# Antibody mutations at a charged and aromatic surface of CutA

The antibody Fv described here covers two helices of the divalent-cation tolerance protein CutA from Myxococcia, along with neighbouring loops, part of a sheet and the C-terminal tail. All structures and binding effects are predicted by computation, and none has been measured.

Target: MTDLSLVLVTAPNDDVAARLARGLVEGGLAACVNVVPGVRSFYVWKGALEEETEVQLLIKTRRERFDELAAWIGEHHPYEVPEILAVPIENGSPAYLTWVREQTKARAVL

Starting design: VH: EVKLEESGGGLVQPGGSMKLSCVASGFTIRAYEMNWVRQSPEKGLDWVAEIRLSSNELVTHYAESVKGRFTISRDDSKNSVYLQMNNLRPEDTGIYYCTPGWLVFKYWGQGTLVTVSA VL: DVVMTQTPLSLPVSLGDQASISCRSSQSVESKRGANLLHWFLQKPGQSPKLLIYKASKRFSGVPERFSGSGSGTDFTLKISRVEAEDLGVYFCSQSLQLPPTFGGGTKLEIK

Predicted structure:
Amino acid sequence: MTDLSLVLVTAPNDDVAARLARGLVEGGLAACVNVVPGVRSFYVWKGALEEETEVQLLIKTRRERFDELAAWIGEHHPYEVPEILAVPIENGSPAYLTWVREQTKARAVL
Amino acid sequence: EVKLEESGGGLVQPGGSMKLSCVASGFTIRAYEMNWVRQSPEKGLDWVAEIRLSSNELVTHYAESVKGRFTISRDDSKNSVYLQMNNLRPEDTGIYYCTPGWLVFKYWGQGTLVTVSA
Amino acid sequence: DVVMTQTPLSLPVSLGDQASISCRSSQSVESKRGANLLHWFLQKPGQSPKLLIYKASKRFSGVPERFSGSGSGTDFTLKISRVEAEDLGVYFCSQSLQLPPTFGGGTKLEIK
């Protein structure tokens, strides 16, 4: 197990996803955010089946930064209960893991 | 420490022009929409303008009361936002604040006072 | 534009009292997936506004627990359980669901 996480976040559209991605990376809360369009989401909300097209963010960061990242997303996300899930990165190429650590040392959070 | 410092306010006659500046420190504005919000005793808090990111082709939005007279701009290399105000009216009088964001205005500068009076 | 109406305009209190401030919007400020994009600010004398509550009920970092927000749709309330001297000032609500973002007219919390 590394000290890094892949964080999964969904957004309602490309505009929100890009705003979240830029803020996370420029603030040093994430090294990289992949924005994947065309995600179909099915869920029950307040008793109704919802079918939505959403955008998936794949966020690479430190495990220790997760709480700060989740709080930041909660403040900047238009959903009441946004999807914010962390999966530990078991293994990765050493150079990439080092780069992720270097990109997430700074604290410049808005 | 997040700080926003507005400047450039003062006394100006109706029909005049003025340029406000806002310098941010403790974060980089590049990742954020930037806004001007003003406050007057009569009208309270009143959103003025927004400028989005360079990745959004610097799209701007203006309150109807200032459209055509005010221009918001940004210089990310200087971590600064500007408001060019032309053809000023007495009702433009107020304290002008700079604030980053789009869902919620978490941080505000101290403001700069603009007085439009004959 | 979404009109934000606050009541009362002035709220005189004694220290230690509970205070309650109302904000009503001319149309719903609830986003898809249920977030009420309604926020509360405190402006102390001589200072700029400071965020207290976002999304109707969530306390911003460093805000004491005596502040609580509630409501949904068009009707919102800010409560202060025991008013302290540092709480005096003008409270504003705002909405961010619709462009332009709009603000309530303010409620002045002051000593009797």

Binder residues carry the prefix HC (heavy chain) or LC (light chain), and unprefixed residues belong to CutA. Numbering is sequential along each chain.

At the start, the HC meets the helix bearing D15, R19, R22 and E26 and surrounds the terminal L110. The LC reaches Y43, E52 and E54 on the sheet, and both chains engage the stretch from G74 to E80. Each candidate is made from, and compared with, the best design so far, and its mutations are kept only if it ranks better.

## 1. HC F27L and HC A31L

With HC F27L and HC A31L, the candidate ranks far worse. HC F27 originally rests against L110, and HC A31 against R22 and E26. Leucine may fit the first site poorly or crowd the second, but the mutant cannot be placed reliably enough to tell.

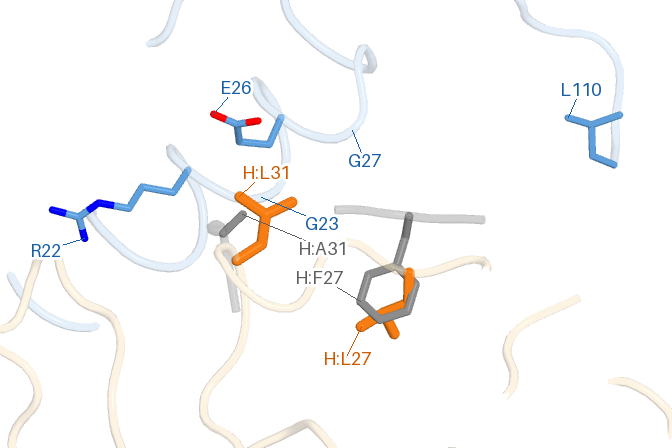
HC F27L and HC A31L near R22, E26 and L110, with old side chains gray, new ones orange and target residues blue. Only one of the repeated predictions is pictured each time, with dashes for its possible hydrogen bonds; a bond that most other predictions lack is treated as absent in the text.

## 2. LC K32W and LC A35L

LC K32W and LC A35L together are predicted to be very harmful. In CDR-L1, LC K32 forms a salt bridge with E52 while LC A35 lies against Y79 and E80. No dependable complex emerges for the mutant, perhaps because of the lost charge or added bulk.

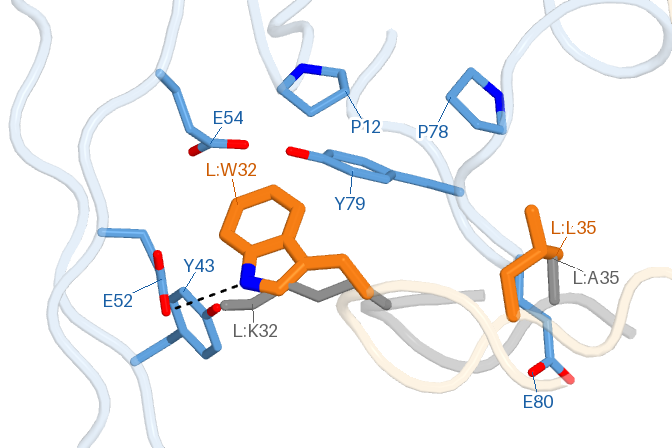
LC K32W and LC A35L beside E52, Y79 and E80.

## 3. HC W102F

HC W102F ranks better and is carried forward. In CDR-H3, tryptophan lies against V16 and R19, whereas phenylalanine keeps R19 and reaches L20 and H76. The smaller ring may settle more easily between the two helices in this design, although contacts also shift elsewhere, including a new hydrogen bond from HC Y32 to the L110 backbone.

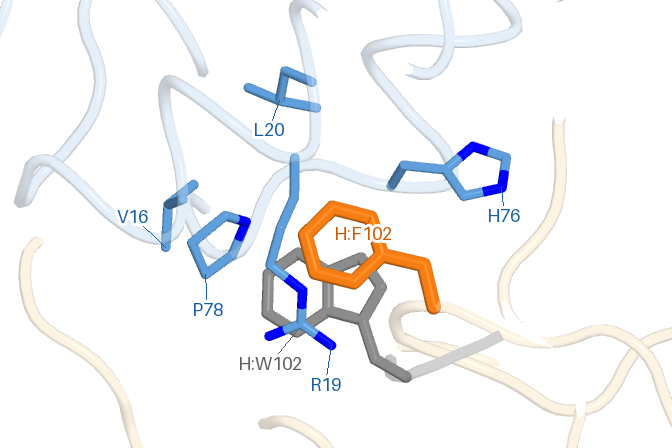
HC W102F among V16, R19, L20 and H76.

## 4. HC N56W and LC K55R

Combining HC N56W with LC K55R gives a far worse rank. Beforehand, HC N56 hydrogen-bonds to R22, and LC K55 to the backbone of G74, H77 and Y79. The new arrangement is too uncertain to read. Arginine preserves the charge but may not fit where lysine does, and tryptophan could equally be responsible.

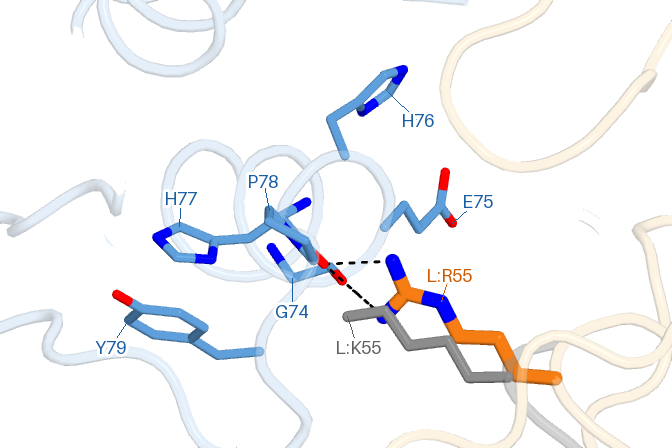
LC K55R beside the stretch from G74 to Y79.

## 5. HC V104P and HC Y107H

The candidate carrying HC V104P and HC Y107H ranks worse. HC position 104 still only grazes E75, and histidine retains tyrosine's contact with L110, so these contacts explain little. Proline may strain CDR-H3, or the smaller, polar histidine may cover the leucine less well.

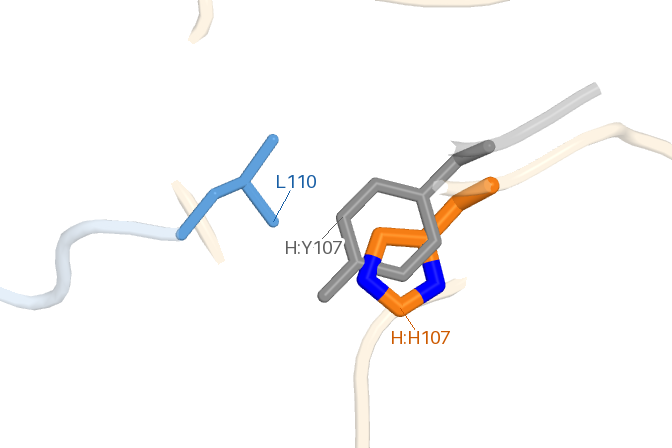
HC Y107H next to L110.

## 6. HC L53E and LC R33V

HC L53E with LC R33V is predicted to be harmful. The glutamate gains a salt bridge to R22 but gives up leucine's contact with E26. Valine keeps only Y79, losing arginine's salt bridge to E54 and hydrogen bond to Y43. The losses on the sheet plausibly outweigh the new charge pair.

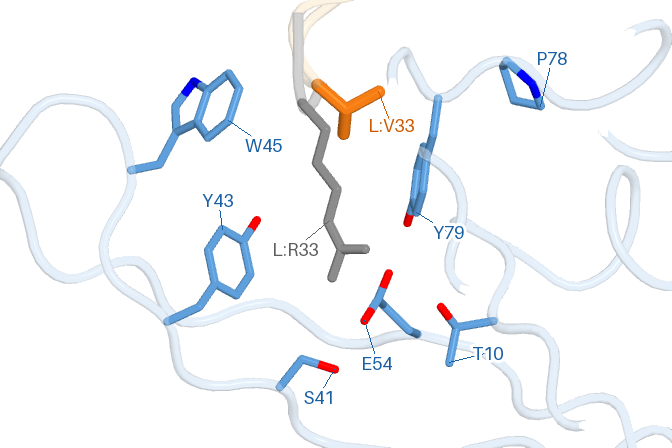
LC R33V with Y43, W45, E54 and Y79.

## 7. HC L53I and LC K58F

HC L53I and LC K58F leave the rank about the same and are not kept. Isoleucine preserves the contact with R22, though not E26, and phenylalanine removes a salt bridge to E80. That charge pair therefore appears dispensable.

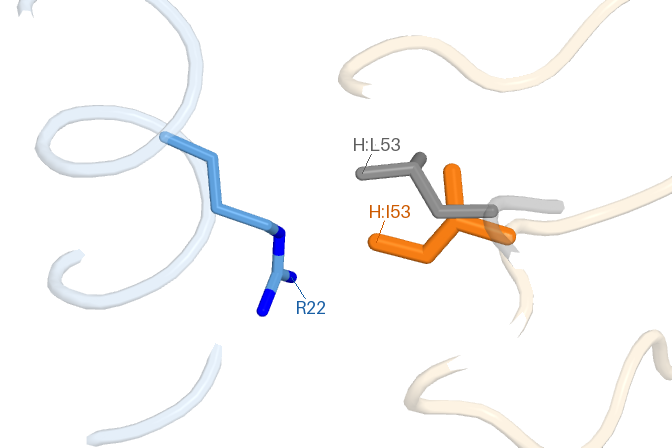
HC L53I beside R22, with the earlier binder overlaid on the new pose.

## 8. HC S55G and LC G34F

HC S55G plus LC G34F is predicted to be helpful, and both are retained. Where glycine only skirted W45 and E80, LC F34 lies against P12, P78 and Y79. HC position 55 meanwhile loses its backbone hydrogen bond to R22. Proline and tyrosine rings offer good nonpolar surfaces for phenylalanine, making it the likelier contributor, though neither mutation is tested alone.

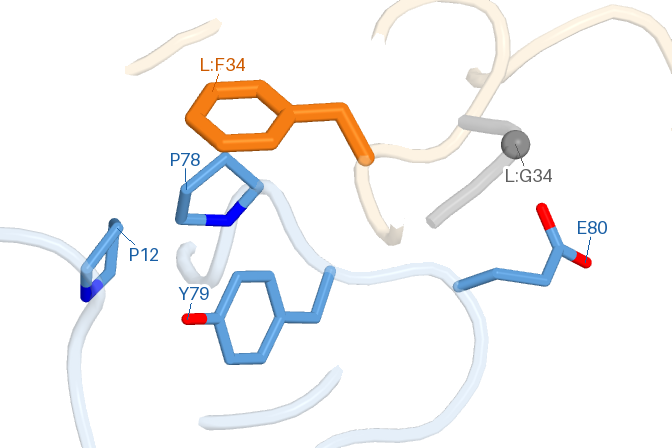
LC G34F with P12, P78, Y79 and E80, the earlier binder overlaid on the new pose.

## 9. HC G55S and LC L37F

Introducing HC G55S and LC L37F makes the design rank far worse. HC position 55 stays marginal to R22, and LC position 37 still touches P78. Elsewhere, HC A31 loses R22 and LC Y54 loses E75. The larger ring might displace the binder, but the contacts do not account for so large a drop.

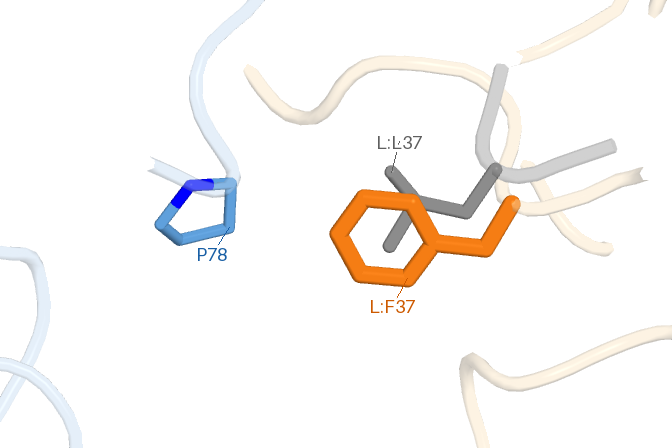
LC L37F next to P78.

## 10. HC R52A and LC R33L

HC R52A and LC R33L rank worse as a pair. Alanine loses the salt bridge to D15. Leucine keeps Y43, Y79 and the backbone hydrogen bond with E80, but loses W45 and the salt bridge to E54. New charge pairs from LC K32 to E50 and LC K58 to E80 apparently fail to compensate.

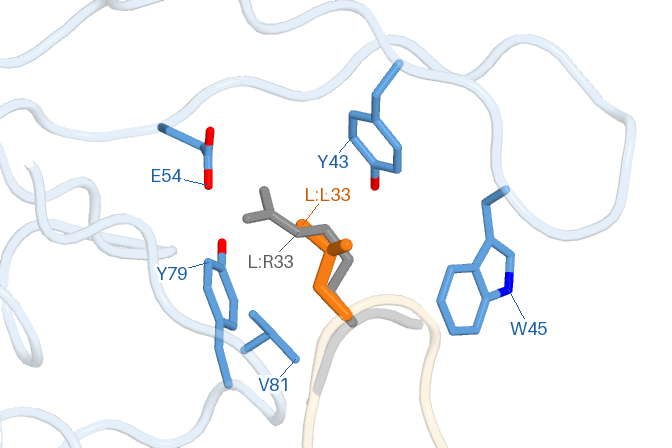
LC R33L among Y43, W45, E54 and Y79.

## 11. HC G26V

HC G26V is predicted to be harmless, with no gain to carry forward. Glycine only brushes A108, and valine makes no consistent contact, suggesting that this CDR-H1 position is peripheral.

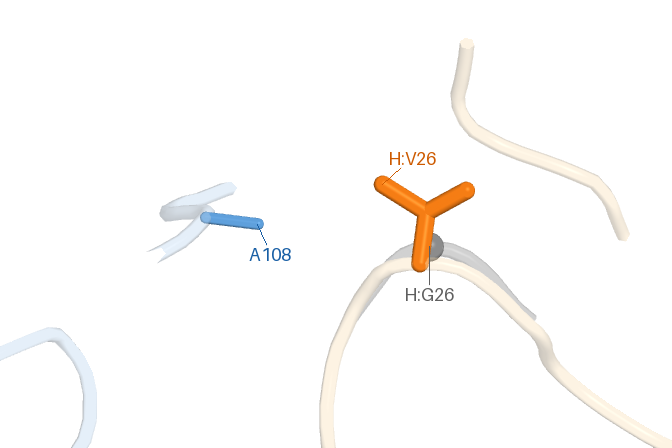
HC G26V near A108.

## 12. HC G55A and LC Y54L

A worse rank follows HC G55A and LC Y54L. Alanine loses glycine's faint contact with R22, and leucine scarcely reaches E75, against which the framework tyrosine rested. Reduced coverage of E75 is a plausible cause, as is lost backbone freedom in CDR-H2.

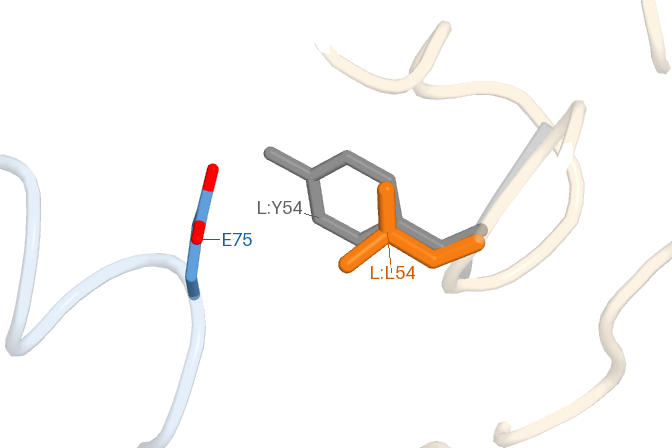
LC Y54L beside E75.

## 13. HC S54K and HC F102W

With HC S54K and HC F102W, the candidate ranks better and becomes the best design so far. Lysine comes just within reach of D15 and R22, where serine had no stable contact. The restored tryptophan keeps R19 and exchanges L20 and H76 for V16 and P78, while HC Y32 gains W72.

Since phenylalanine was preferred in candidate 3, tryptophan cannot be called generally superior. Either the intervening mutations alter which ring fits, or the lysine supplies the gain.

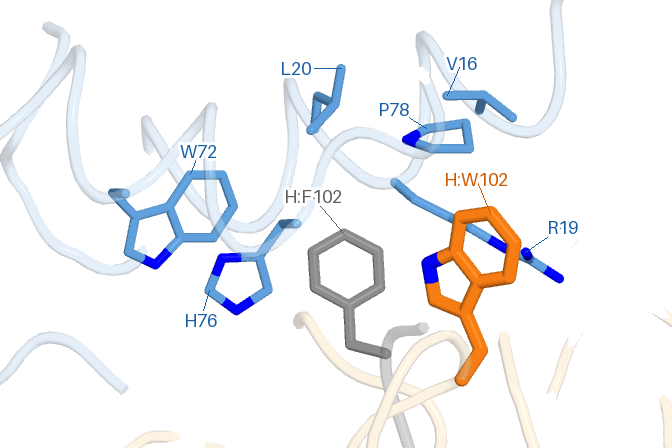
HC F102W among V16, R19, L20, W72, H76 and P78.

## 14. HC K54S and LC F34G

The reversions HC K54S and LC F34G are predicted to be harmful. HC position 54 remains at the fringe of D15 and R22, but the ring's contacts with P12, P78 and Y79 disappear, as does a backbone hydrogen bond between LC A35 and P78. This supports a role for LC F34 without isolating it.

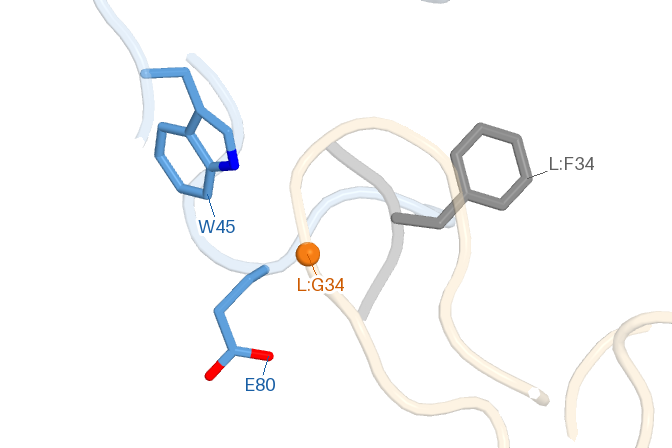
LC F34G near W45 and E80, with the earlier binder overlaid on the new pose.

## 15. HC L103S and LC K55L

HC L103S together with LC K55L ranks far worse. HC L103 had covered H76, H77 and P78, while LC K55 donated hydrogen bonds to the G74 and H77 backbone. The mutant has no trustworthy placement, possibly because one segment of CutA loses both nonpolar cover and a hydrogen-bond donor.

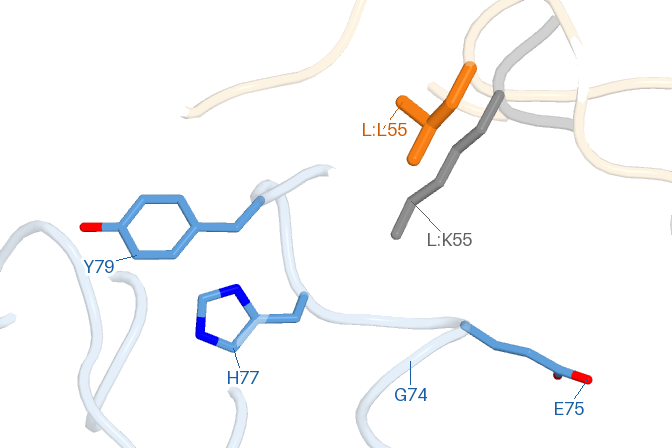
LC K55L with G74, E75, H77 and Y79.

## 16. HC R30H and HC A31H

The prediction for HC R30H with HC A31H is harmful. HC H31 keeps alanine's contacts with R22 and E26, but HC H30 loses arginine's salt bridge to E26, and HC Y32 shifts from W72 to E26. Histidine, shorter and mostly neutral, is probably a poor substitute for that arginine.

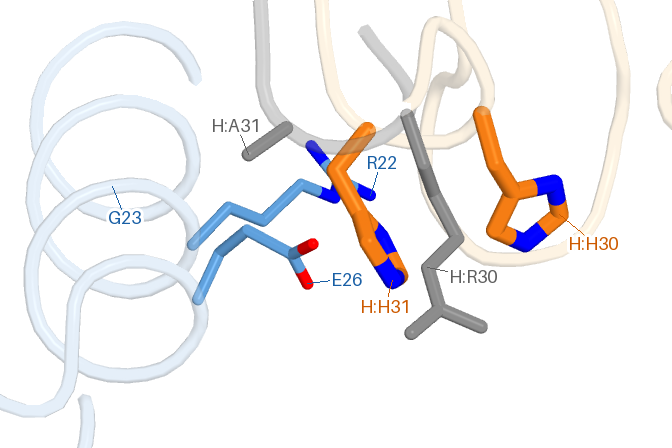
HC R30H and HC A31H beside R22, G23 and E26.

## 17. HC K106F and LC F34G

Pairing HC K106F with LC F34G ranks worse. HC F106 touches E75 and H76 but cannot reproduce lysine's salt bridge to E75 or its hydrogen bonds to H76 and the L110 backbone. The LC ring also vanishes from P12, P78 and Y79, so either loss could explain the result.

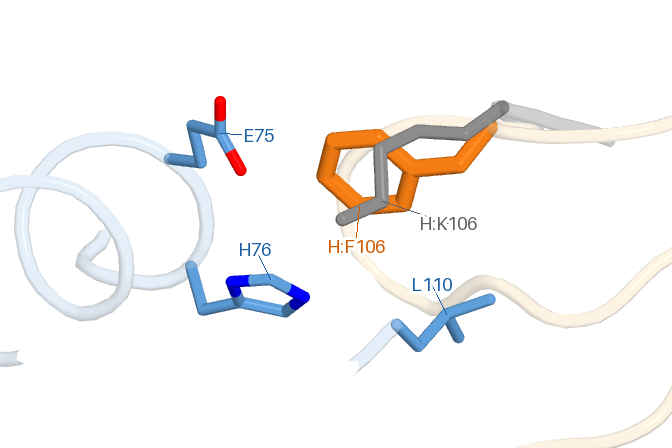
HC K106F with E75, H76 and L110.

## 18. LC K55Q

On its own, LC K55Q ranks worse. Glutamine keeps the hydrogen bond to the H77 backbone but loses the one to G74. Backbone carbonyls at a helix's C-terminal end attract positive charge, which may explain the preference for lysine over a neutral amide.

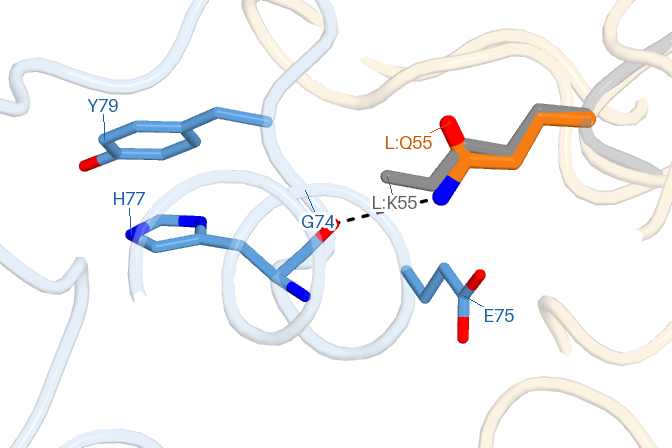
LC K55Q beside G74, E75, H77 and Y79.

## The final design and what the predictions favor

Candidate 13 is the best overall, differing from the start by HC S54K, HC S55G and LC G34F. It ranks far better than the starting design, and its interface is predicted with moderate confidence.

Final design: VH: EVKLEESGGGLVQPGGSMKLSCVASGFTIRAYEMNWVRQSPEKGLDWVAEIRLKGNELVTHYAESVKGRFTISRDDSKNSVYLQMNNLRPEDTGIYYCTPGWLVFKYWGQGTLVTVSA VL: DVVMTQTPLSLPVSLGDQASISCRSSQSVESKRFANLLHWFLQKPGQSPKLLIYKASKRFSGVPERFSGSGSGTDFTLKISRVEAEDLGVYFCSQSLQLPPTFGGGTKLEIK

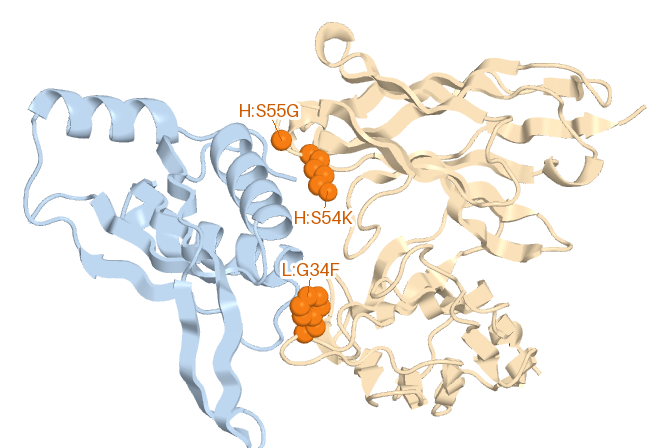
The final complex, with CutA pale blue, the binder pale orange and side chains that differ from the start as orange spheres.

The predictions favor a binder that engages G74 through E80 with both polar and nonpolar groups. Lysine at LC 55, facing the backbone, has the most direct support. Paired mutations also point to phenylalanine at LC 34 against P12, P78 and Y79, leucine at HC 103, and lysine at HC 106 and tyrosine at LC 54 beside E75.

Around this centre, they favor arginines at HC 30, HC 52 and LC 33, opposite E26, D15 and E54 respectively. HC 102 suits an aromatic ring against R19, with no fixed preference between phenylalanine and tryptophan. HC 26 and LC 58 appear tolerant of change.

The changes to avoid are neutralizing the favored lysines and arginines and, less certainly because the mutations came in pairs, adding bulk at HC 31, LC 35 or LC 37.